Nanobody mutations against a DUF1798 family protein

The target is a DUF1798 family protein from Bacillaceae: MTEDEQKKLHLQTNKLKELNNEAYGYFKLYSEGEKAADFIETVKPFADQVKEELDEWKPLALEWIKWKKPPYLHPEQIDQMAENFEILSVTCFQKDTKRKKLTERYKSIEYTLSLILQP

The starting nanobody, numbered sequentially along its chain, is: QVQLVESGGGLVQAGGSLRLSCAASGYISGILLVGWFRQAPGKEREGVAAMFSSSGRTLYADSVKGRFTISRDKGKNTVYLQMDSLKPEDTATYYCAAIKGDGDFDDYDHWGQGTQVTVSS

Folding the sequences together gives this model.
């Protein structure tokens, strides 16, 4: 794995951490109010952004695992985190989302991303 | 301990402006975002605006986009909510909150006592 690829992976991983925090922010804004987020102007653009970033990041994250061979991180965890994140990117706007379940997805995503950023 | 104190509320005519301040005192660590929330009589509390501590990125409820602006001073000890083009529907008690991202969110969330905003027609 080249130095440029490693730098790109770290930039993409930090961008995903920012998006995870944005999802939590949306949850705090919409979960306790009476007003729903606009699907076309808010939900879809955010969910699309999360999916696009994950699709670009995932190949490099999987290549990093093959190259670095960390004992604490397996390819299946990357797939599971990406699925959890896509779910979070929509459910963070939904009024009926259980706070515990959303918090667990947020923490799981943060943890997985932090494992890639370890020195 | 973090203490949050809101100020700047009051009575204003529709179409007017107010600037709310949220001053933080004490040690602040592990804060993920600072946000403004509001509660109108007979309604549930709702989120208005948020700012992430590290990036400064802002989020707004759709109902206030283009009218309200959250900002922070350079010392990051004070967060503001500039409210323009106010409507009677904006009448509420406004609270600031500091939300923790370090494991147990409920144990570390901090809330102010609130400041009243009343918009008359």
């Amino acid at each position: 794995m080249t130095e440029d690829e490693q730098k790109k992976l770290h930039l993409q991983t930090n961008k995903l951490k920012e998006l995870n925090n944005e999802a939590y922010g949306y949850f705090k804004l919409y979960s306790e109010g009476e007003k729903a987020a606009d699907f076309i102007e808010t939900v879809k653009p955010f969910a699309d952004q999360v999916k696009e970033e994950l699709d670009e990041w995932k190949p490099l994250a999987l290549e990093w695992i093959k190259w670095k061979k960390p004992p604490y991180l397996h390819p299946e965890q990357i797939d599971q985190m990406a699925e959890n994140f896509e779910i979070l990117s929509v459910t963070c706007f939904q009024k009926d989302t259980k706070r515990k379940k959303l918090t667990e997805r947020y923490k799981s995503i943060e943890y997985t991303l932090s494992l890639i950023l370890q020195p | 301990q973090v203490q949050l104190v809101e100020s700047g509320g009051g009575l204003v005519q529709a179409g007017g402006s107010l600037r709310l301040s949220c001053a933080a005192s004490g040690y602040i660590s592990g804060i993920l975002l600072v946000g403004w929330f509001r509660q109108a009589p007979g309604k549930e509390r709702e989120g208005v605006a948020a700012m992430f501590s590290s990036s400064g990125r802002t989020l707004y409820a759709d109902s206030v986009k283009g009218r309200f602006t959250i900002s922070r001073d350079k010392g990051k000890n004070t967060v503001y909510l500039q409210m323009d083009s106010l409507k009677p529907e904006d009448t509420a008690t406004y609270y600031c909150a500091a939300i923790k991202g370090d494991g147990d969110f409920d144990d570390y969330d901090h809330w102010g006592q609130g400041t009243q905003v009343t918009v008359s027609s």

All structures and outcomes here are computed predictions, untested by experiment.

1. The mutant changes binder phenylalanine 52 to tyrosine, leucine 59 to valine and isoleucine 99 to threonine. On the target, Phe52 rests against Asn21, Glu22 and Gly25, Leu59 against Glu22, Gly25 and Tyr26, and Ile99 against Lys28. When these mutations are modeled, the complex is greatly destabilized relative to the start. No reliable pose emerges, so the loss cannot be traced to any one change.

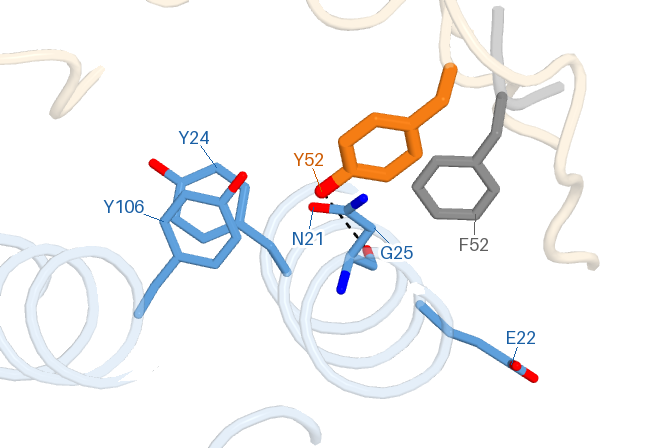
Phenylalanine 52 to tyrosine beside target Asn21, Glu22 and Gly25, with the old side chain gray, the new one orange and target residues blue. These views use one predicted model apiece and draw its polar contacts as dashes; the text goes by what most predictions agree on, which may be fewer bonds.

2. Again from the start, the mutations are leucine 32 to proline, phenylalanine 52 to tryptophan and aspartate 106 to leucine. Leu32 in CDR1 contacts target Asn21 and Tyr24, Phe52 in CDR2 lies on the same helix, and Asp106 in CDR3 grazes target Arg99. The mutant's predicted grip loosens. Its placement is uncertain; proline may distort CDR1, or tryptophan may crowd the helix.

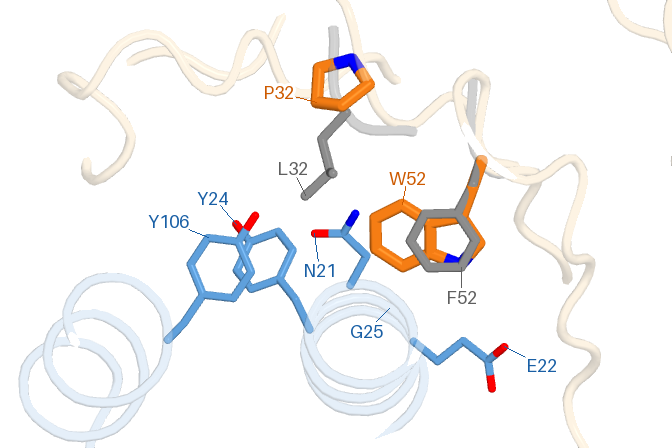
Phenylalanine 52 to tryptophan and leucine 32 to proline, overlaid on the earlier pose near target Asn21, Glu22 and Tyr24.

3. This mutant takes phenylalanine 52 to lysine, arginine 57 to valine and aspartate 106 to alanine. Phe52 and Arg57 both lean on target Glu22, the arginine forming a salt bridge, while Asp106 just reaches target Arg99. The computed verdict is that the combination destabilizes binding. The model settles on no dependable pose, leaving the cause open.

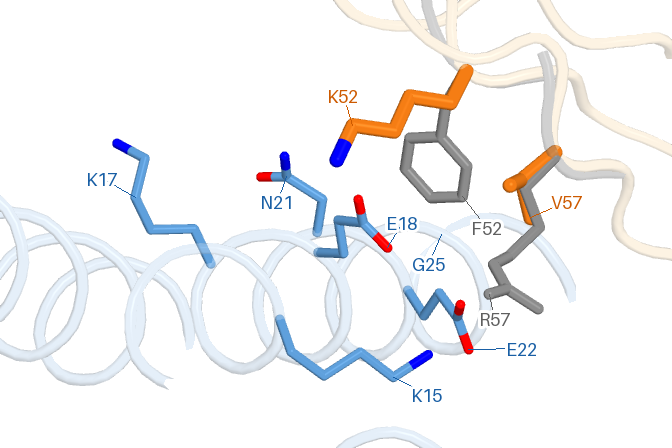
Phenylalanine 52 to lysine and arginine 57 to valine, overlaid on the earlier pose near target Glu18, Asn21 and Glu22.

4. The mutations are phenylalanine 52 to arginine, arginine 57 to serine and isoleucine 99 to threonine. The old residues respectively cover target Asn21, Glu22 and Gly25, pair with target Glu22 and touch target Lys28. Together the changes appear to impair predicted binding severely. No trustworthy pose results, so nothing suggests that Arg52 takes over the salt bridge.

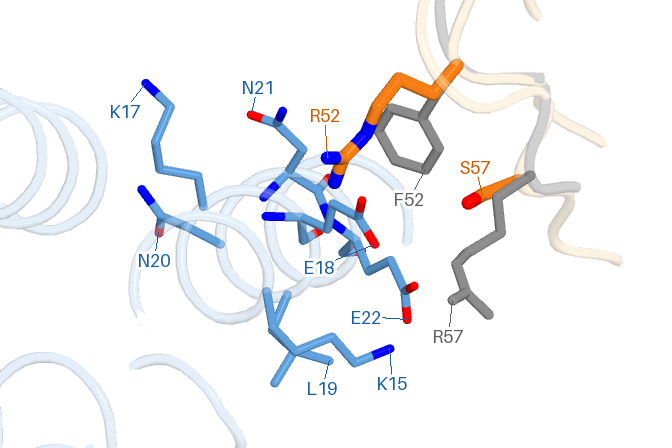
Phenylalanine 52 to arginine and arginine 57 to serine, overlaid on the earlier pose near target Glu18, Asn21 and Glu22.

5. Within CDR3, the mutant changes isoleucine 99 to tyrosine, glycine 103 to tyrosine and aspartate 104 to tryptophan. Ile99 meets target Lys28, Gly103 brushes target Lys107, and Asp104 has no consistent partner. When the three are modeled, the complex is destabilized. The pose is unresolved, though three added aromatics may be more than the loop can accommodate.

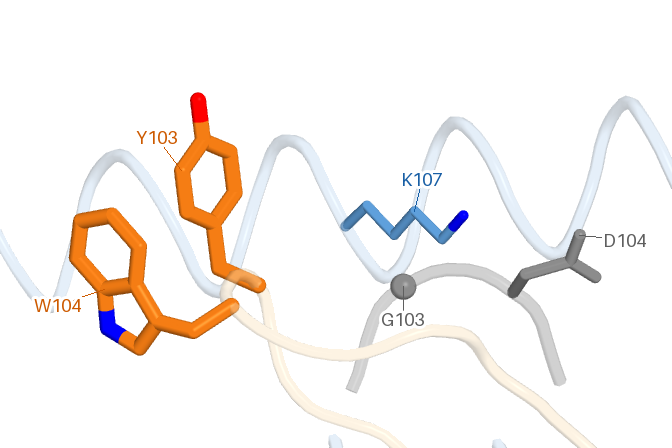
Glycine 103 to tyrosine and aspartate 104 to tryptophan, overlaid on the earlier pose near target Lys107.

6. The only mutation is isoleucine 99 to aspartate, replacing a hydrocarbon side chain that lies against target Lys28. The predicted grip tightens greatly, and this becomes the best design so far. Asp99 forms a salt bridge with that lysine, and both touches and hydrogen-bonds to target Tyr24. Binder Leu33 also gains contact with Tyr24, and binder Glu44 with target Gly33. The likely reason is that one short carboxylate satisfies both a positive charge and a hydroxyl, which isoleucine cannot do.

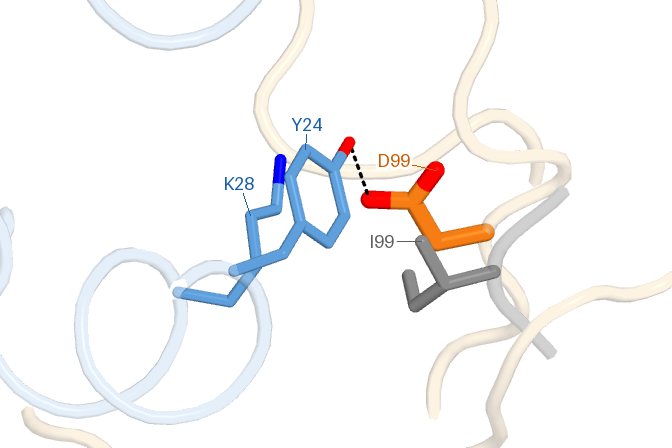
Isoleucine 99 to aspartate, with target Tyr24 and Lys28.

7. With Asp99 in place, the mutations are arginine 57 to threonine, glycine 101 to leucine and tyrosine 108 to tryptophan. Arg57 pairs with target Glu22, Gly101 skims target Tyr24, Thr103, Tyr106 and Lys107, and Tyr108 rests on target Lys28. The set is judged strongly destabilizing in the prediction. Leu101 reaches both target tyrosines and Trp108 hydrogen-bonds to the Lys28 backbone. However, the Glu22 salt bridge goes, as do hydrogen bonds from binder Glu44 and Gly47, and these losses may outweigh the gains.

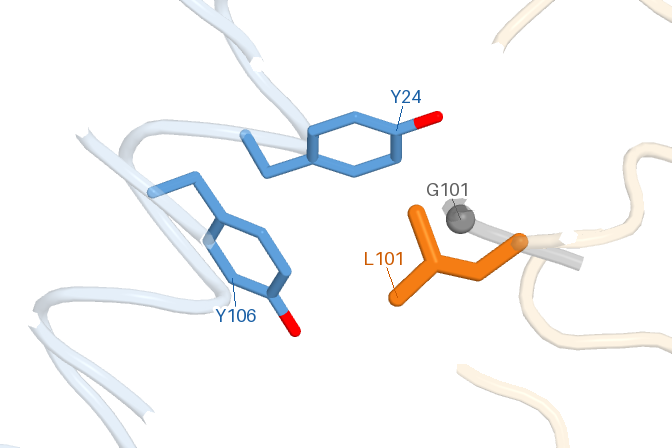
Glycine 101 to leucine, with target Tyr24 and Tyr106.

8. Tyrosine 108 to tryptophan is made alone, enlarging a ring that rests on target Lys28. It appears to impair modeled binding badly. Trp108 touches target Lys28 and Leu29, the pose shifts, and binder Leu32 and Leu33 both leave target Tyr24. In this background, the larger ring probably fits only by displacing the nanobody.

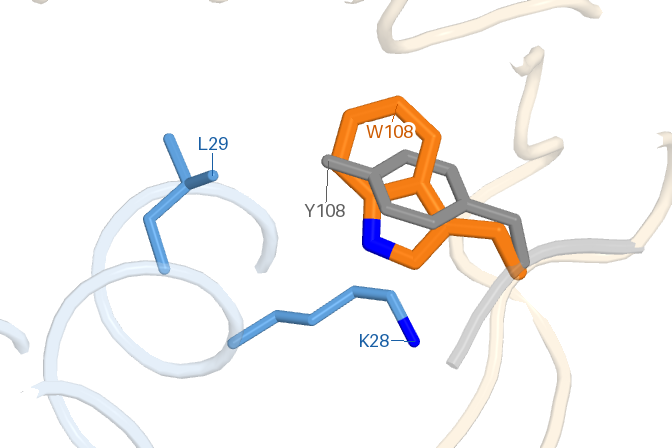
Tyrosine 108 to tryptophan beside target Lys28 and Leu29, with the old binder overlaid on the new pose.

9. The mutant changes leucine 59 to arginine, aspartate 104 to tryptophan and tyrosine 108 to leucine. Leu59 covers target Glu22, Gly25 and Tyr26, Asp104 grazes target Arg99, and Tyr108 contacts target Lys28. When this set is modeled, the complex is much less stable. No clear pose is available, but a long, charged arginine may suit the leucine's site poorly.

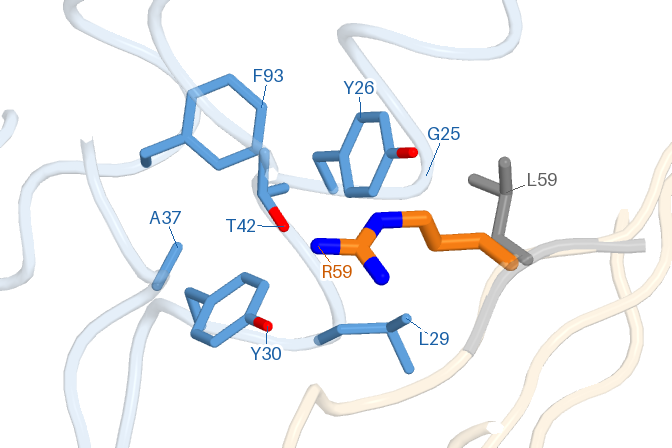
Leucine 59 to arginine, overlaid on the earlier pose near target Gly25, Tyr26 and Leu29.

10. The mutations are phenylalanine 52 to tyrosine, leucine 59 to tyrosine and glycine 103 to alanine. Phe52 sits on target Asn21 and Glu22, Leu59 spans target Glu22, Gly25 and Tyr26, and Gly103 lightly meets target Thr103. The computed grip loosens sharply. The mutant cannot be placed with confidence, so crowding by the two tyrosines is only a possibility.

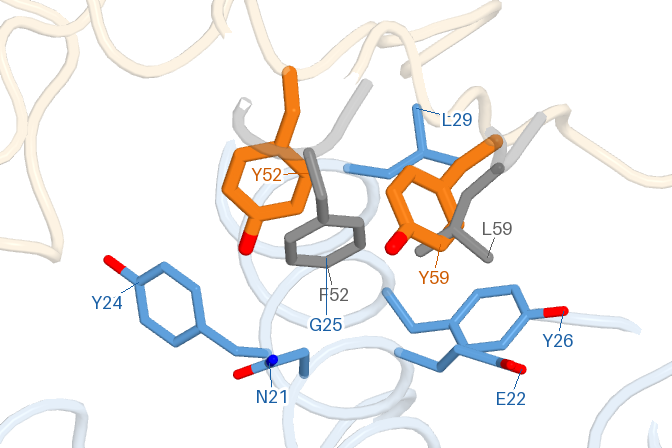
Leucine 59 to tyrosine and phenylalanine 52 to tyrosine, with target Asn21, Glu22, Gly25 and Tyr26.

11. Arginine 57 to threonine, made alone, replaces the side chain that forms a salt bridge with target Glu22. The predicted verdict is roughly neutral for binding, and the best design so far keeps its arginine. Thr57 still lies against the glutamate. The salt bridge therefore seems dispensable, and its loss alone is unlikely to explain mutant 7.

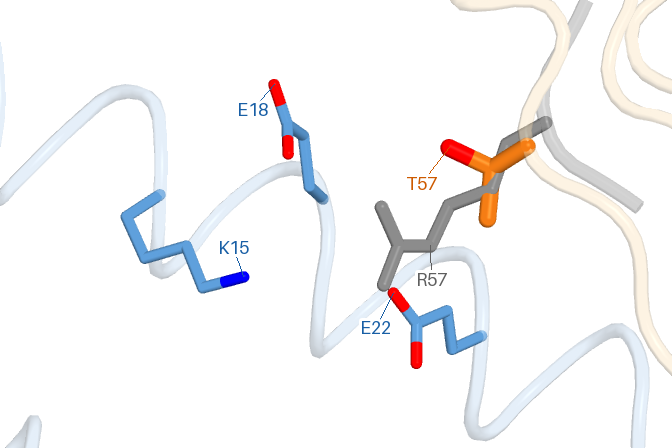
Arginine 57 to threonine, with target Lys15, Glu18 and Glu22.

12. This mutant takes phenylalanine 52 to leucine, serine 55 to threonine and tyrosine 108 to tryptophan. Phe52 contacts target Asn21 and Glu22, Ser55 has no lasting contact, and Tyr108 touches target Lys28. The combination appears to improve predicted binding, and all three mutations are carried forward. Leu52 keeps both partners, Thr55 brushes target Glu18, and Trp108 adds a hydrogen bond to the Lys28 backbone. Binder Leu33 also settles against target Gly25 and Lys28. Since Trp108 fares badly alone, its effect seems to depend on context; perhaps the smaller Leu52 leaves room for the nanobody to adjust.

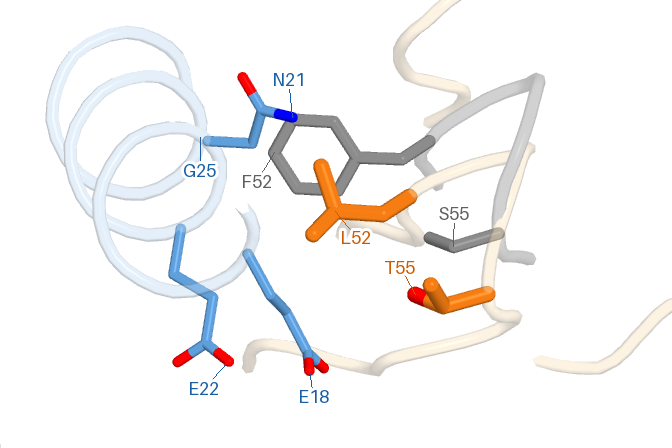
Phenylalanine 52 to leucine and serine 55 to threonine, with target Glu18, Asn21 and Glu22.

13. The mutations are leucine 32 to phenylalanine, glycine 101 to phenylalanine and aspartate 104 to lysine. Leu32 lies on target Asn21 and Tyr24, and Gly101 skims target Tyr24 and Tyr106. Asp104 makes a backbone hydrogen bond to target Thr103 and a salt bridge with target Lys107. The modeled grip tightens, making this the best design so far. Phe32 keeps the leucine's partners, Phe101 presses against both tyrosines, and binder Asp107 gains a salt bridge with target Arg99. Lys104 gives up both of the aspartate's bonds. Added aromatic packing plausibly outweighs that loss, although no mutation is isolated.

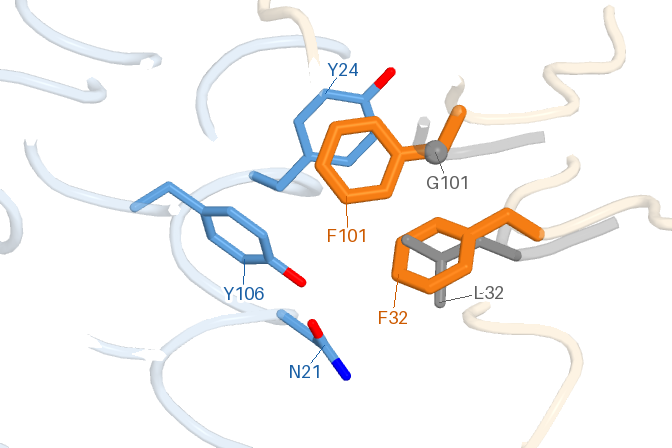
Leucine 32 to phenylalanine and glycine 101 to phenylalanine, with target Asn21, Tyr24 and Tyr106.

14. The mutant changes arginine 57 to leucine, leucine 59 to valine and phenylalanine 101 to valine. Arg57 pairs with target Glu22, Leu59 covers target Gly25 and Tyr26, and Phe101 meets target Tyr24 and Tyr106. When these are modeled, the complex is heavily destabilized. There is no reliable pose to inspect, but the valines may be too short to preserve the packing.

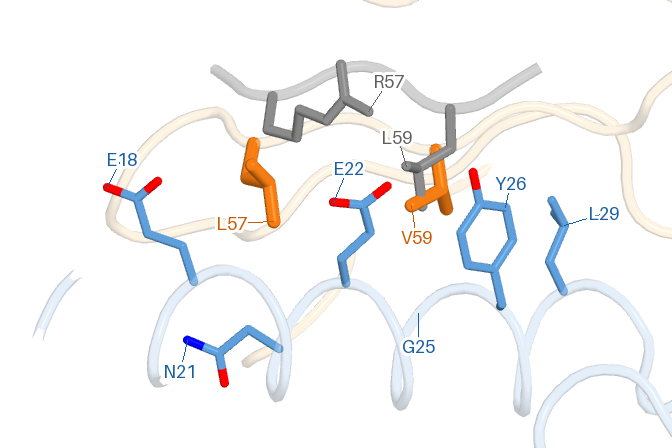
Leucine 59 to valine and arginine 57 to leucine, with target Glu22, Gly25 and Tyr26.

15. The mutations are phenylalanine 32 to isoleucine, leucine 33 to glycine and phenylalanine 105 to leucine. Phe32 touches target Asn21 and Tyr24, Leu33 touches target Gly25 and Lys28, and Phe105 nestles among target Tyr24, Phe27, Leu102, Thr103 and Tyr106. The predicted grip becomes far looser. Ile32 loses Asn21, binder Gly33 holds no steady contact, and Leu105 trades Phe27 and Leu102 for target Lys107. The salt bridge from binder Asp106 to Lys28 also disappears. The smaller residues probably leave the interface underfilled.

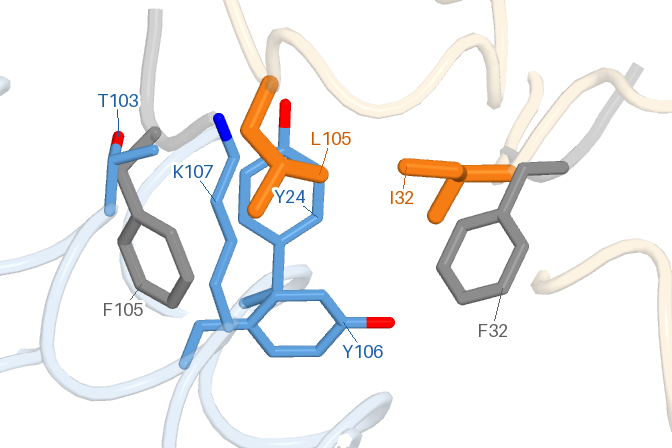
Phenylalanine 105 to leucine and phenylalanine 32 to isoleucine near target Tyr24, Thr103 and Tyr106, with the old binder overlaid on the new pose.

16. This mutant takes phenylalanine 32 to asparagine, aspartate 99 to glutamine and phenylalanine 101 to tyrosine. All three old residues engage target Tyr24, and Asp99 also pairs with target Lys28. The changes appear to impair computed binding greatly. Asn32 and Gln99 make only glancing contact, and Tyr101 has no consistent partner. Losing the carboxylate and the surrounding packing is the likely cause, though their shares cannot be separated.

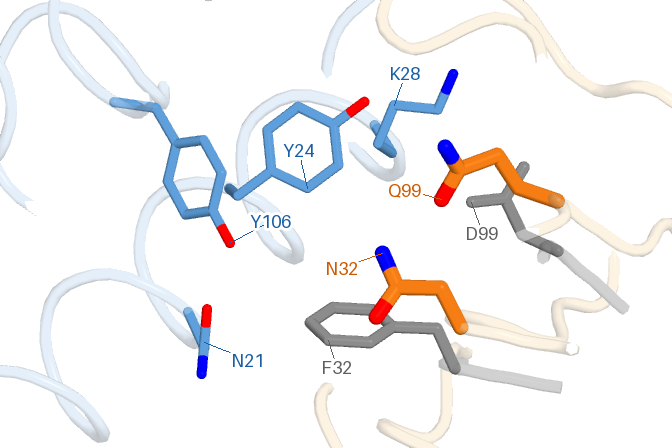
Aspartate 99 to glutamine and phenylalanine 32 to asparagine, with target Asn21, Tyr24 and Lys28.

17. The only mutation is glycine 103 to phenylalanine, at a position that grazes target Thr103 and Lys107. The modeled verdict is about neutral for binding, and glycine stays. Phe103 lies against the lysine, but contact with such a flexible side chain may be worth little.

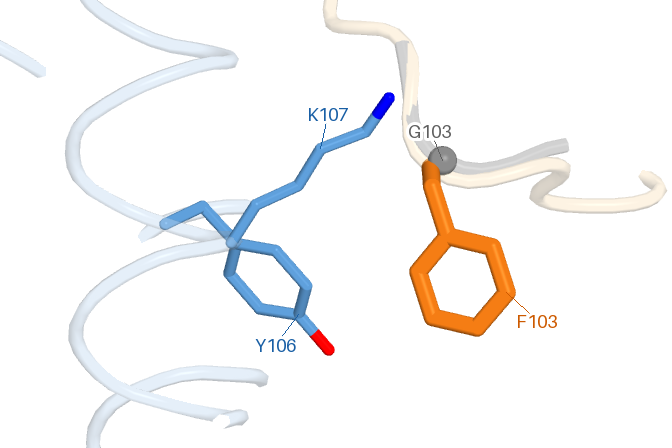
Glycine 103 to phenylalanine, with target Tyr106 and Lys107.

The best design overall is mutant 13, which carries Phe32, Leu52, Thr55, Asp99, Phe101, Lys104 and Trp108. It has a confidently modeled interface and is predicted to bind far better than the start. Its sequence is: QVQLVESGGGLVQAGGSLRLSCAASGYISGIFLVGWFRQAPGKEREGVAAMLSSTGRTLYADSVKGRFTISRDKGKNTVYLQMDSLKPEDTATYYCAADKFDGKFDDWDHWGQGTQVTVSS

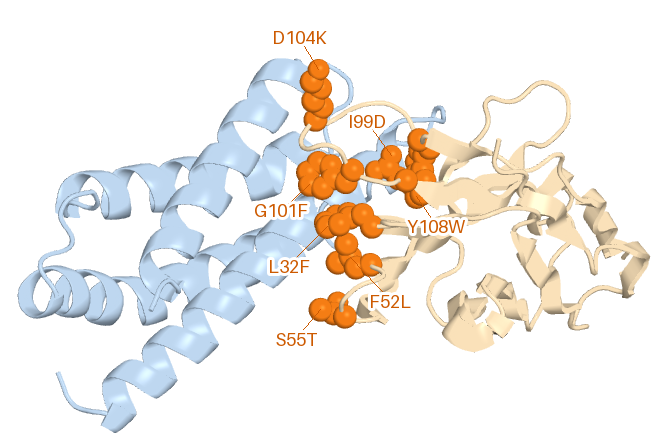
The whole final complex, with the target pale blue, the binder pale orange and the side chains that differ from the start as orange spheres.

The predictions favor a binder built around target Tyr24 and Lys28. The clearest preference is for aspartate at binder position 99, which engages both. Around it they favor hydrophobic bulk: Phe32, Phe101 and Phe105 on target Tyr24, the latter two also on target Tyr106, and Leu33 over target Gly25 and Lys28. Leucines at binder positions 52 and 59 suit the target helix from Asn21 to Tyr26. These packing preferences all rest on combined mutations. The binder's Asp106 and Asp107 add salt bridges to target Lys28 and Arg99, while its framework Glu44, Arg45, Asp62 and Lys65 make polar contacts along the adjoining target loop.

Threonine at binder position 57 and phenylalanine at 103 are tolerated without predicted gain. The predictions argue against shrinking the hydrophobic cluster or making it polar, and against introducing Trp108 without its accompanying CDR2 mutations. Replacing Leu59, or placing a larger or charged residue at binder position 52, also calls for caution: every such mutant fares worse in the model, though always alongside other changes.